Client: My target is a DUF7683 domain-containing protein from Mucilaginibacter, possibly just one domain of it. The site spans strands, loops and a helical stretch.

Target sequence: MGKNKQPEWLKREIQYFNKADESLAGEAELRPMELSILQNYFEADADDPIFDTYQLEPVDATFLKPYTTLEFDFDKYDYWLAAYTNNWEQTKRDKGFMGEYPLPKQ

Starting nanobody: EVQLVESGGGLVQPGRSLTLSCAASGFIFSLVEMGWYRQAPGKQRELVAAIYQGLRAYADSVKGRFTISRDNAKNSIYLQMNSLRPEDTALYYCAAGDRATNTFYWGQGTQVTVSS

Consultant: Every structure and binding outcome here is predicted, not measured. Numbering is sequential along each chain, not by antibody convention. Each mutant is built on and compared with the parent, the best design so far.

Client: Is the mutant with Arg56 to Pro, in CDR2, predicted to bind better or worse?

Consultant: Arg56 forms backbone hydrogen bonds with target Ala83 and Thr85. The mutant is predicted to do worse, with no reliable pose. Proline lacks an amide hydrogen, so it probably disrupts that pairing.

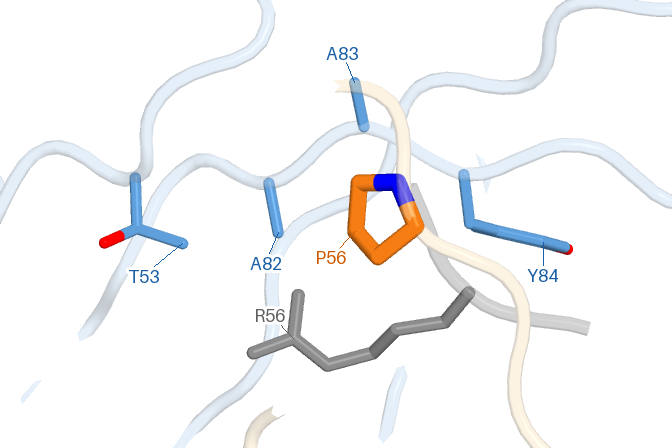
Arg56 to Pro near target Ala83 and Tyr84, with the old side chain gray, the new orange and target residues blue. These views use one predicted model apiece and draw its polar contacts as dashes; the text follows the consensus of the predictions, so the two can differ.

Client: Does Leu55 to Phe with Phe104 to Tyr outperform the parent?

Consultant: Leu55, in CDR2, nestles against target Trp9, Phe51, Ala83 and Tyr84; Phe104, in CDR3, meets target Met98, Tyr101 and Pro102. The mutant is predicted to underperform and has no clear placement. Phenylalanine may crowd leucine's niche, but either replacement could be responsible.

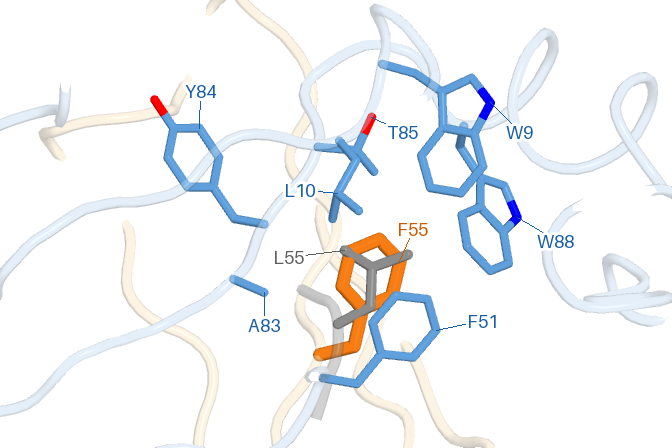
Leu55 to Phe among target Trp9, Phe51 and Tyr84.

Client: Should I prioritize Leu55 to Val with Arg56 to Lys?

Consultant: These positions supply that hydrophobic packing and the adjoining backbone bonds. No, predicted binding falls sharply, and the pose is uncertain. Valine may be too short, though its effect isn't isolated.

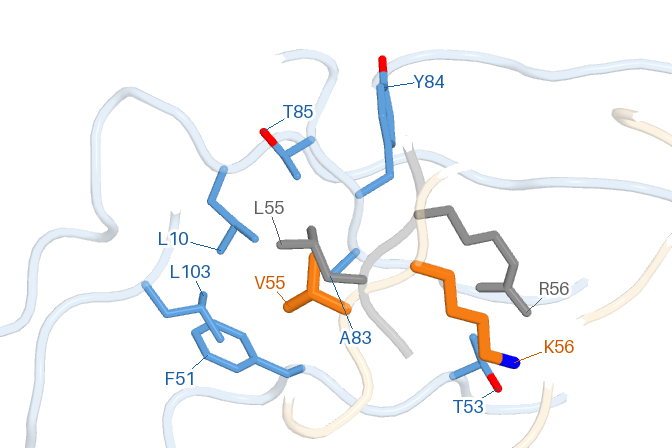
Leu55 to Val and Arg56 to Lys near target Phe51, Ala83 and Thr85.

Client: How does Gly54 to Met fare?

Consultant: This CDR2 glycine grazes target Phe51, Asp52 and Ala83. The mutant fares about equally in prediction. Methionine rests against Phe51 and Asp52, and binder Leu55 gains target Phe97, but the added contact brings no evident benefit.

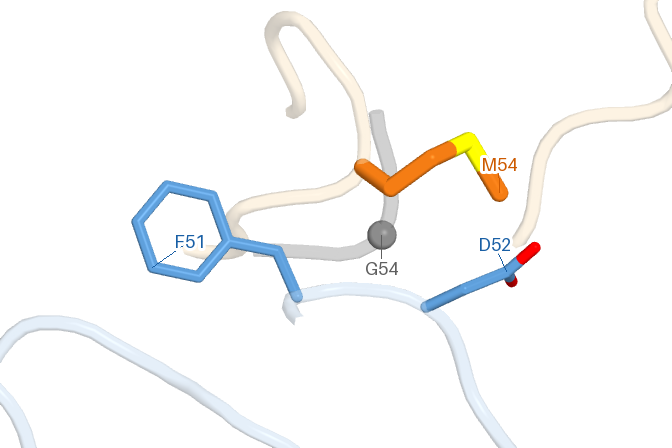
Gly54 to Met beside target Phe51 and Asp52.

Client: Does Ala57 to Lys weaken predicted binding?

Consultant: Ala57, in CDR2, sits against target Trp88. Yes, predicted binding weakens, and no dependable pose emerges. A long, charged side chain probably fits poorly against that ring.

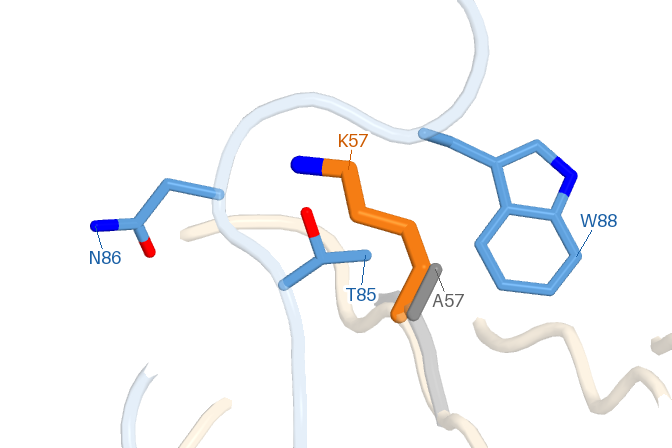
Ala57 to Lys near target Thr85 and Trp88.

Client: Would Gln53 to Leu with Arg99 to Ser be expected to bind better or worse?

Consultant: Gln53, in CDR2, brushes target Phe51 and Asp52. Arg99, in CDR3, hydrogen-bonds to the target's Lys95 backbone and lies against its Phe97. Predicted binding is about the same. Leucine stays peripheral and serine makes no lasting contact, suggesting the arginine's contacts are dispensable.

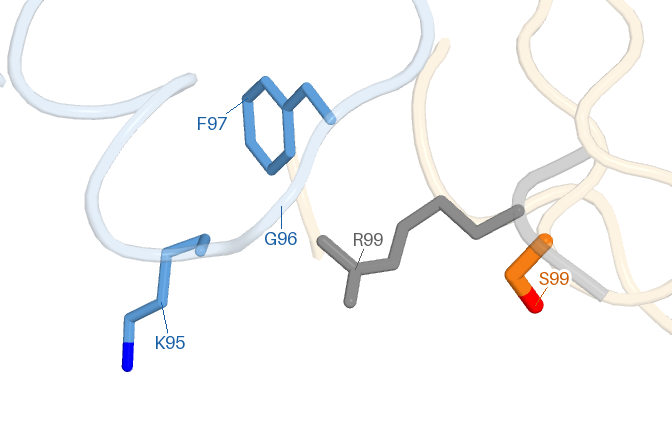
Arg99 to Ser near target Lys95 and Phe97.

Client: Is it fair to say Gln53 to Asn with Leu55 to Val beats the parent?

Consultant: Gln53 skims the surface, while Leu55 fills the niche by target Trp9 and Phe51. No, the mutant is predicted to do far worse, without a credible pose. Both mutants carrying Val55 suffer badly, which suggests leucine's reach matters.

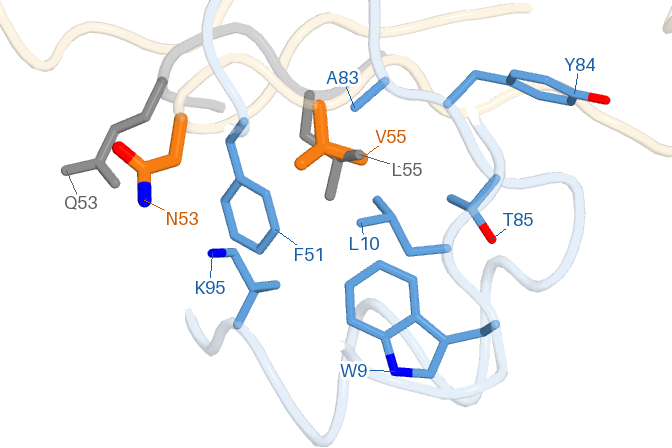
Leu55 to Val and Gln53 to Asn with target Trp9, Phe51 and Tyr84.

Client: Is Tyr52 to Phe with Leu55 to Trp worth prioritizing?

Consultant: Tyr52, in CDR2, leans on target Phe97, and Leu55 occupies its aromatic niche. No, expected binding drops steeply, and the placement is unresolved. Tryptophan may be too bulky, although losing the tyrosine hydroxyl could contribute.

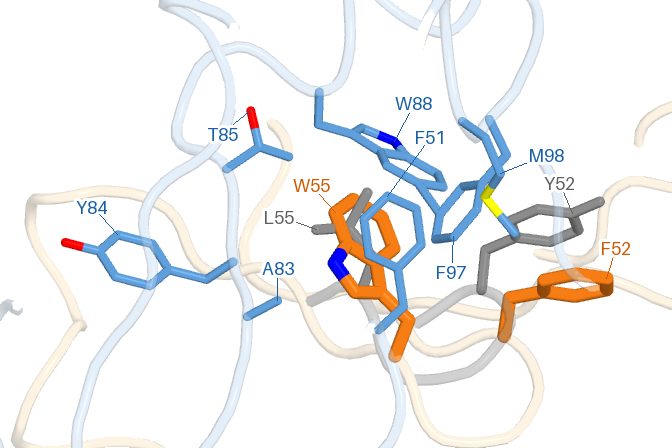
Leu55 to Trp and Tyr52 to Phe near target Phe51, Trp88 and Phe97.

Client: How does Tyr58 to Phe compare?

Consultant: Tyr58, in CDR2, has no stable target contact. The mutant is predicted to fare far better and becomes the parent. Phe58 has no stable contact either, but the nanobody shifts on the target. The contacts don't explain the gain.

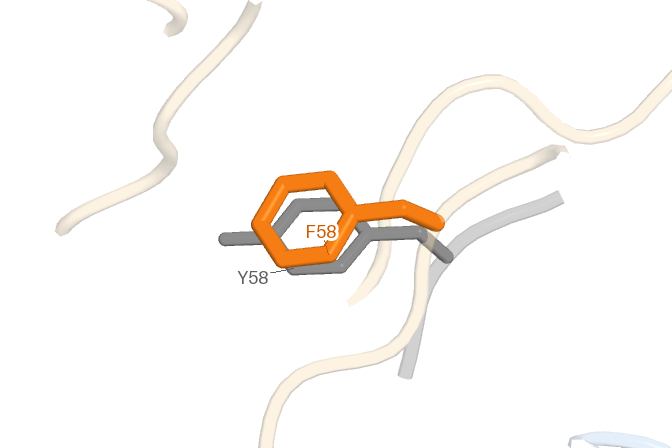
Tyr58 to Phe, with no target residue close enough to show.

Client: Does adding Tyr52 to Phe and Ala57 to Gly weaken predicted binding?

Consultant: In this parent, Tyr52 meets target Met98 and Tyr101, and Ala57 meets target Trp88. Yes, modelled binding weakens. The pose moves, Phe52 lies against target Phe51 and Phe97, and Gly57 only grazes target Thr85, Trp88 and Met98. Losing either the hydroxyl or the methyl could loosen the fit.

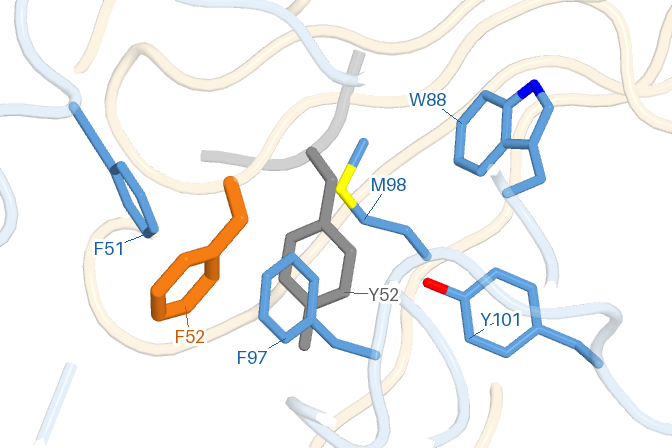
Tyr52 to Phe among target Phe51, Phe97, Met98 and Tyr101.

Client: Would Gly54 to Pro be better or worse?

Consultant: Gly54 still lightly touches target Phe51, Asp52 and Ala83. The mutant is predicted to be far worse, with no trustworthy pose. Proline's ring may forbid the backbone shape this loop needs.

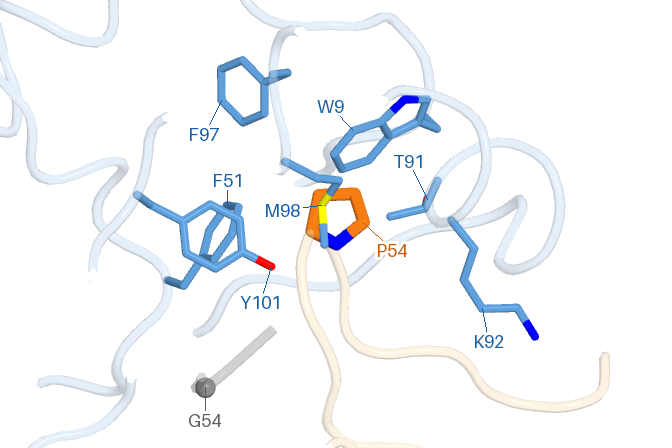
Gly54 to Pro, laid onto the parent's pose, with target Trp9, Phe51 and Phe97.

Client: Does Gln53 to Tyr with Arg99 to Val outperform the parent?

Consultant: Gln53 brushes target Phe51 and Asp52, and Arg99 now has no persistent contact. No, predicted performance is on par. In a shifted pose, Tyr53 reaches target Met98 and Leu103, while Val99 stays free. Binder Glu33 and Tyr52 engage target Lys92, and binder Thr67 meets target Leu24, but Arg56 loses its bond to target Ala83. Gains and losses may cancel.

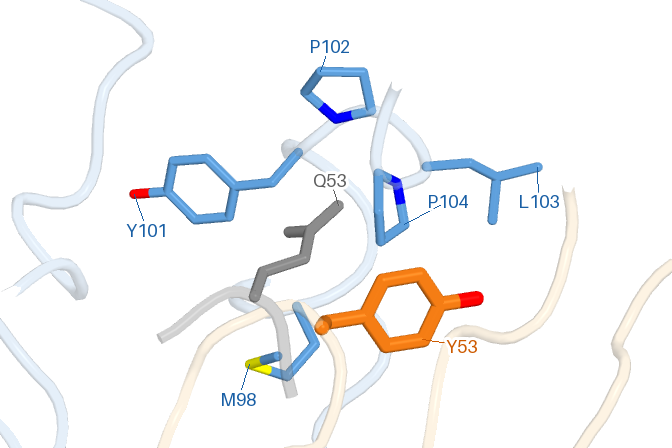
Gln53 to Tyr near target Met98 and Leu103.

Client: Should I prioritize Ala50 to Lys?

Consultant: Ala50, in CDR2, rests on target Trp88. No, computed binding falls. Lysine lies along target Trp88 and Phe97 and hydrogen-bonds to the target's Gly99 backbone. Contacts also form with target Tyr101 and Phe51, but accommodating the long side chain may force a less favorable pose.

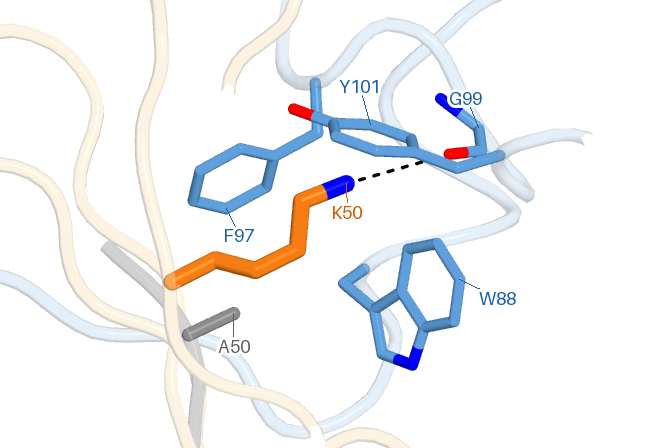
Ala50 to Lys beside target Trp88, Phe97 and Gly99.

Client: How does Gly54 to Arg fare?

Consultant: The glycine just reaches target Phe51, Asp52 and Ala83. The mutant fares worse in prediction. Arginine forms a salt bridge with Asp52, but the nanobody moves and Arg56 loses its backbone bond to target Ala83. The charge pair apparently cannot repay that disturbance.

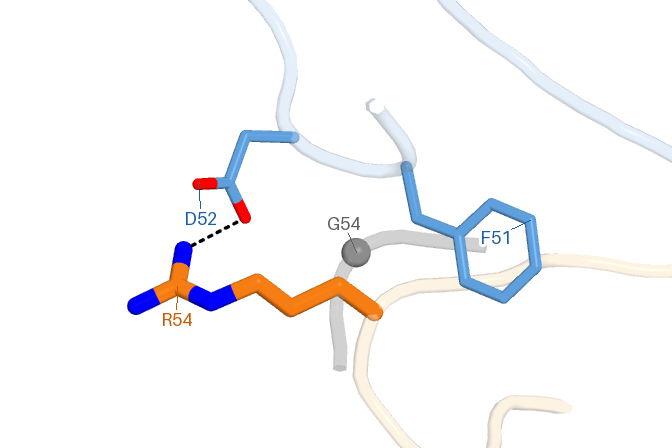
Gly54 to Arg beside target Phe51 and Asp52.

Client: Does Arg56 to Gln with Phe104 to Arg weaken modelled binding?

Consultant: Arg56 pairs with the backbone of target Ala83 and Thr85; Phe104 has no consistent contact in this parent. No, predicted binding strengthens, and this becomes the parent. Gln56 keeps that pairing and adds a hydrogen bond to target Gln15. The pose shifts, bringing binder Leu55 onto target Trp88 and binder Thr67 onto target Leu24. Arg104 sits near target Lys92, a like charge, so glutamine seems the likelier help, but neither replacement is tested alone.

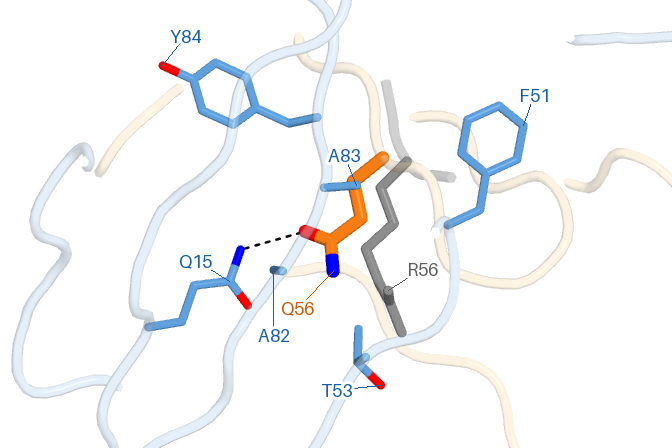
Arg56 to Gln near target Gln15 and Ala83.

Client: Is Gly54 to Val with Arg104 to Tyr predicted to bind better or worse?

Consultant: Gly54 skims target Phe51, Asp52, Thr53 and Ala83, and Arg104 neighbors target Lys92. Predicted binding is far worse, with no convincing pose. Branched valine may strain the loop, though tyrosine could share the blame.

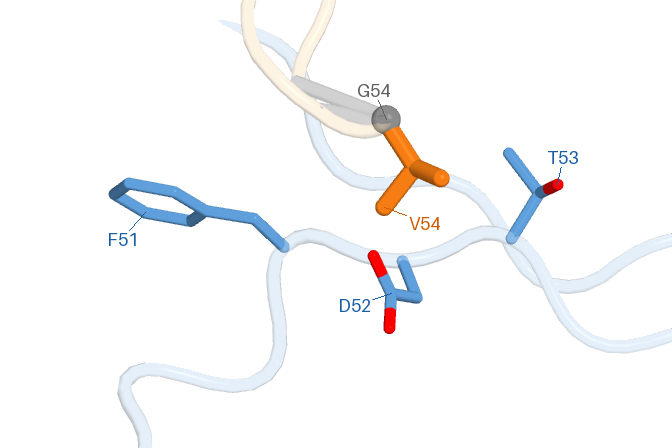
Gly54 to Val, laid onto the parent's pose, near target Phe51, Asp52 and Thr53.

Client: Does Gln53 to Met with Asp98 to Tyr beat the parent?

Consultant: Gln53 grazes target Phe51 and Asp52, while Asp98, in CDR3, holds no steady contact. No, the mutant is predicted to underperform badly. Met53 reaches target Pro104, Tyr98 stays unengaged, and binder Leu55 loses target Trp9. That lost packing may explain part of the drop.

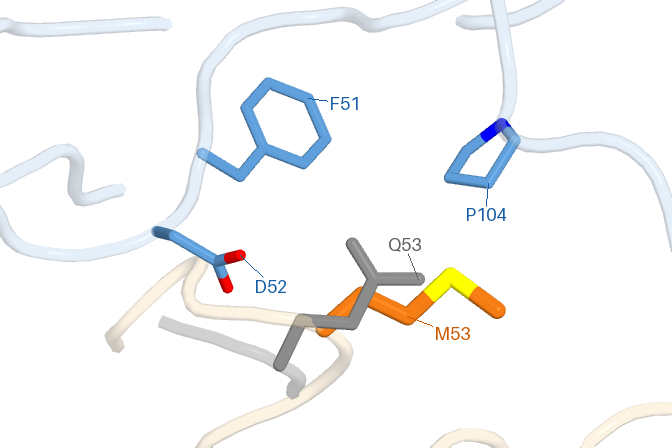
Gln53 to Met with target Phe51, Asp52 and Pro104.

Client: Which design is best overall?

Consultant: The one carrying Tyr58 to Phe, Arg56 to Gln and Phe104 to Arg. It is predicted to bind far better than the start, with moderate confidence in its interface.

Final sequence: EVQLVESGGGLVQPGRSLTLSCAASGFIFSLVEMGWYRQAPGKQRELVAAIYQGLQAFADSVKGRFTISRDNAKNSIYLQMNSLRPEDTALYYCAAGDRATNTRYWGQGTQVTVSS

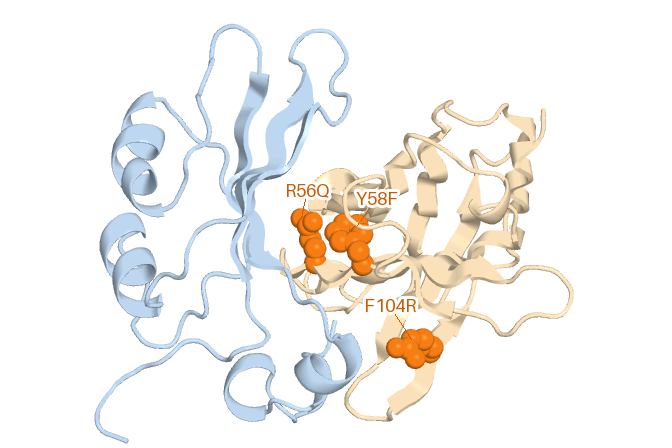
The final complex, with the target pale blue, the binder pale orange and side chains that differ from the start as orange spheres.

Client: What does this target want from a binder?

Consultant: The predictions favor an interface centered on CDR2. Leucine suits position 55, among target Trp9, Phe51, Tyr84 and Trp88. Position 56 needs a backbone that pairs with target Ala83 and Thr85, and glutamine there also reaches target Gln15. Small alanines at 50 and 57 join binder Glu33, Leu47 and Tyr52 around target Trp88. Framework Lys63 forms salt bridges with target Glu13 and Glu27, though no mutant tests it. Phenylalanine is favored at 58, for unclear reasons, while CDR3 contributes little direct contact in the final design.

The predictions also favor keeping glycine at 54, although methionine is tolerated in the starting design. They disfavor proline at 54 or 56, arginine at 54 and lysine at 50 or 57, and every mutant that replaces Leu55 does worse, always alongside another replacement. Extra contacts show no predicted benefit when the backbone pairing or Leu55's packing is partly lost.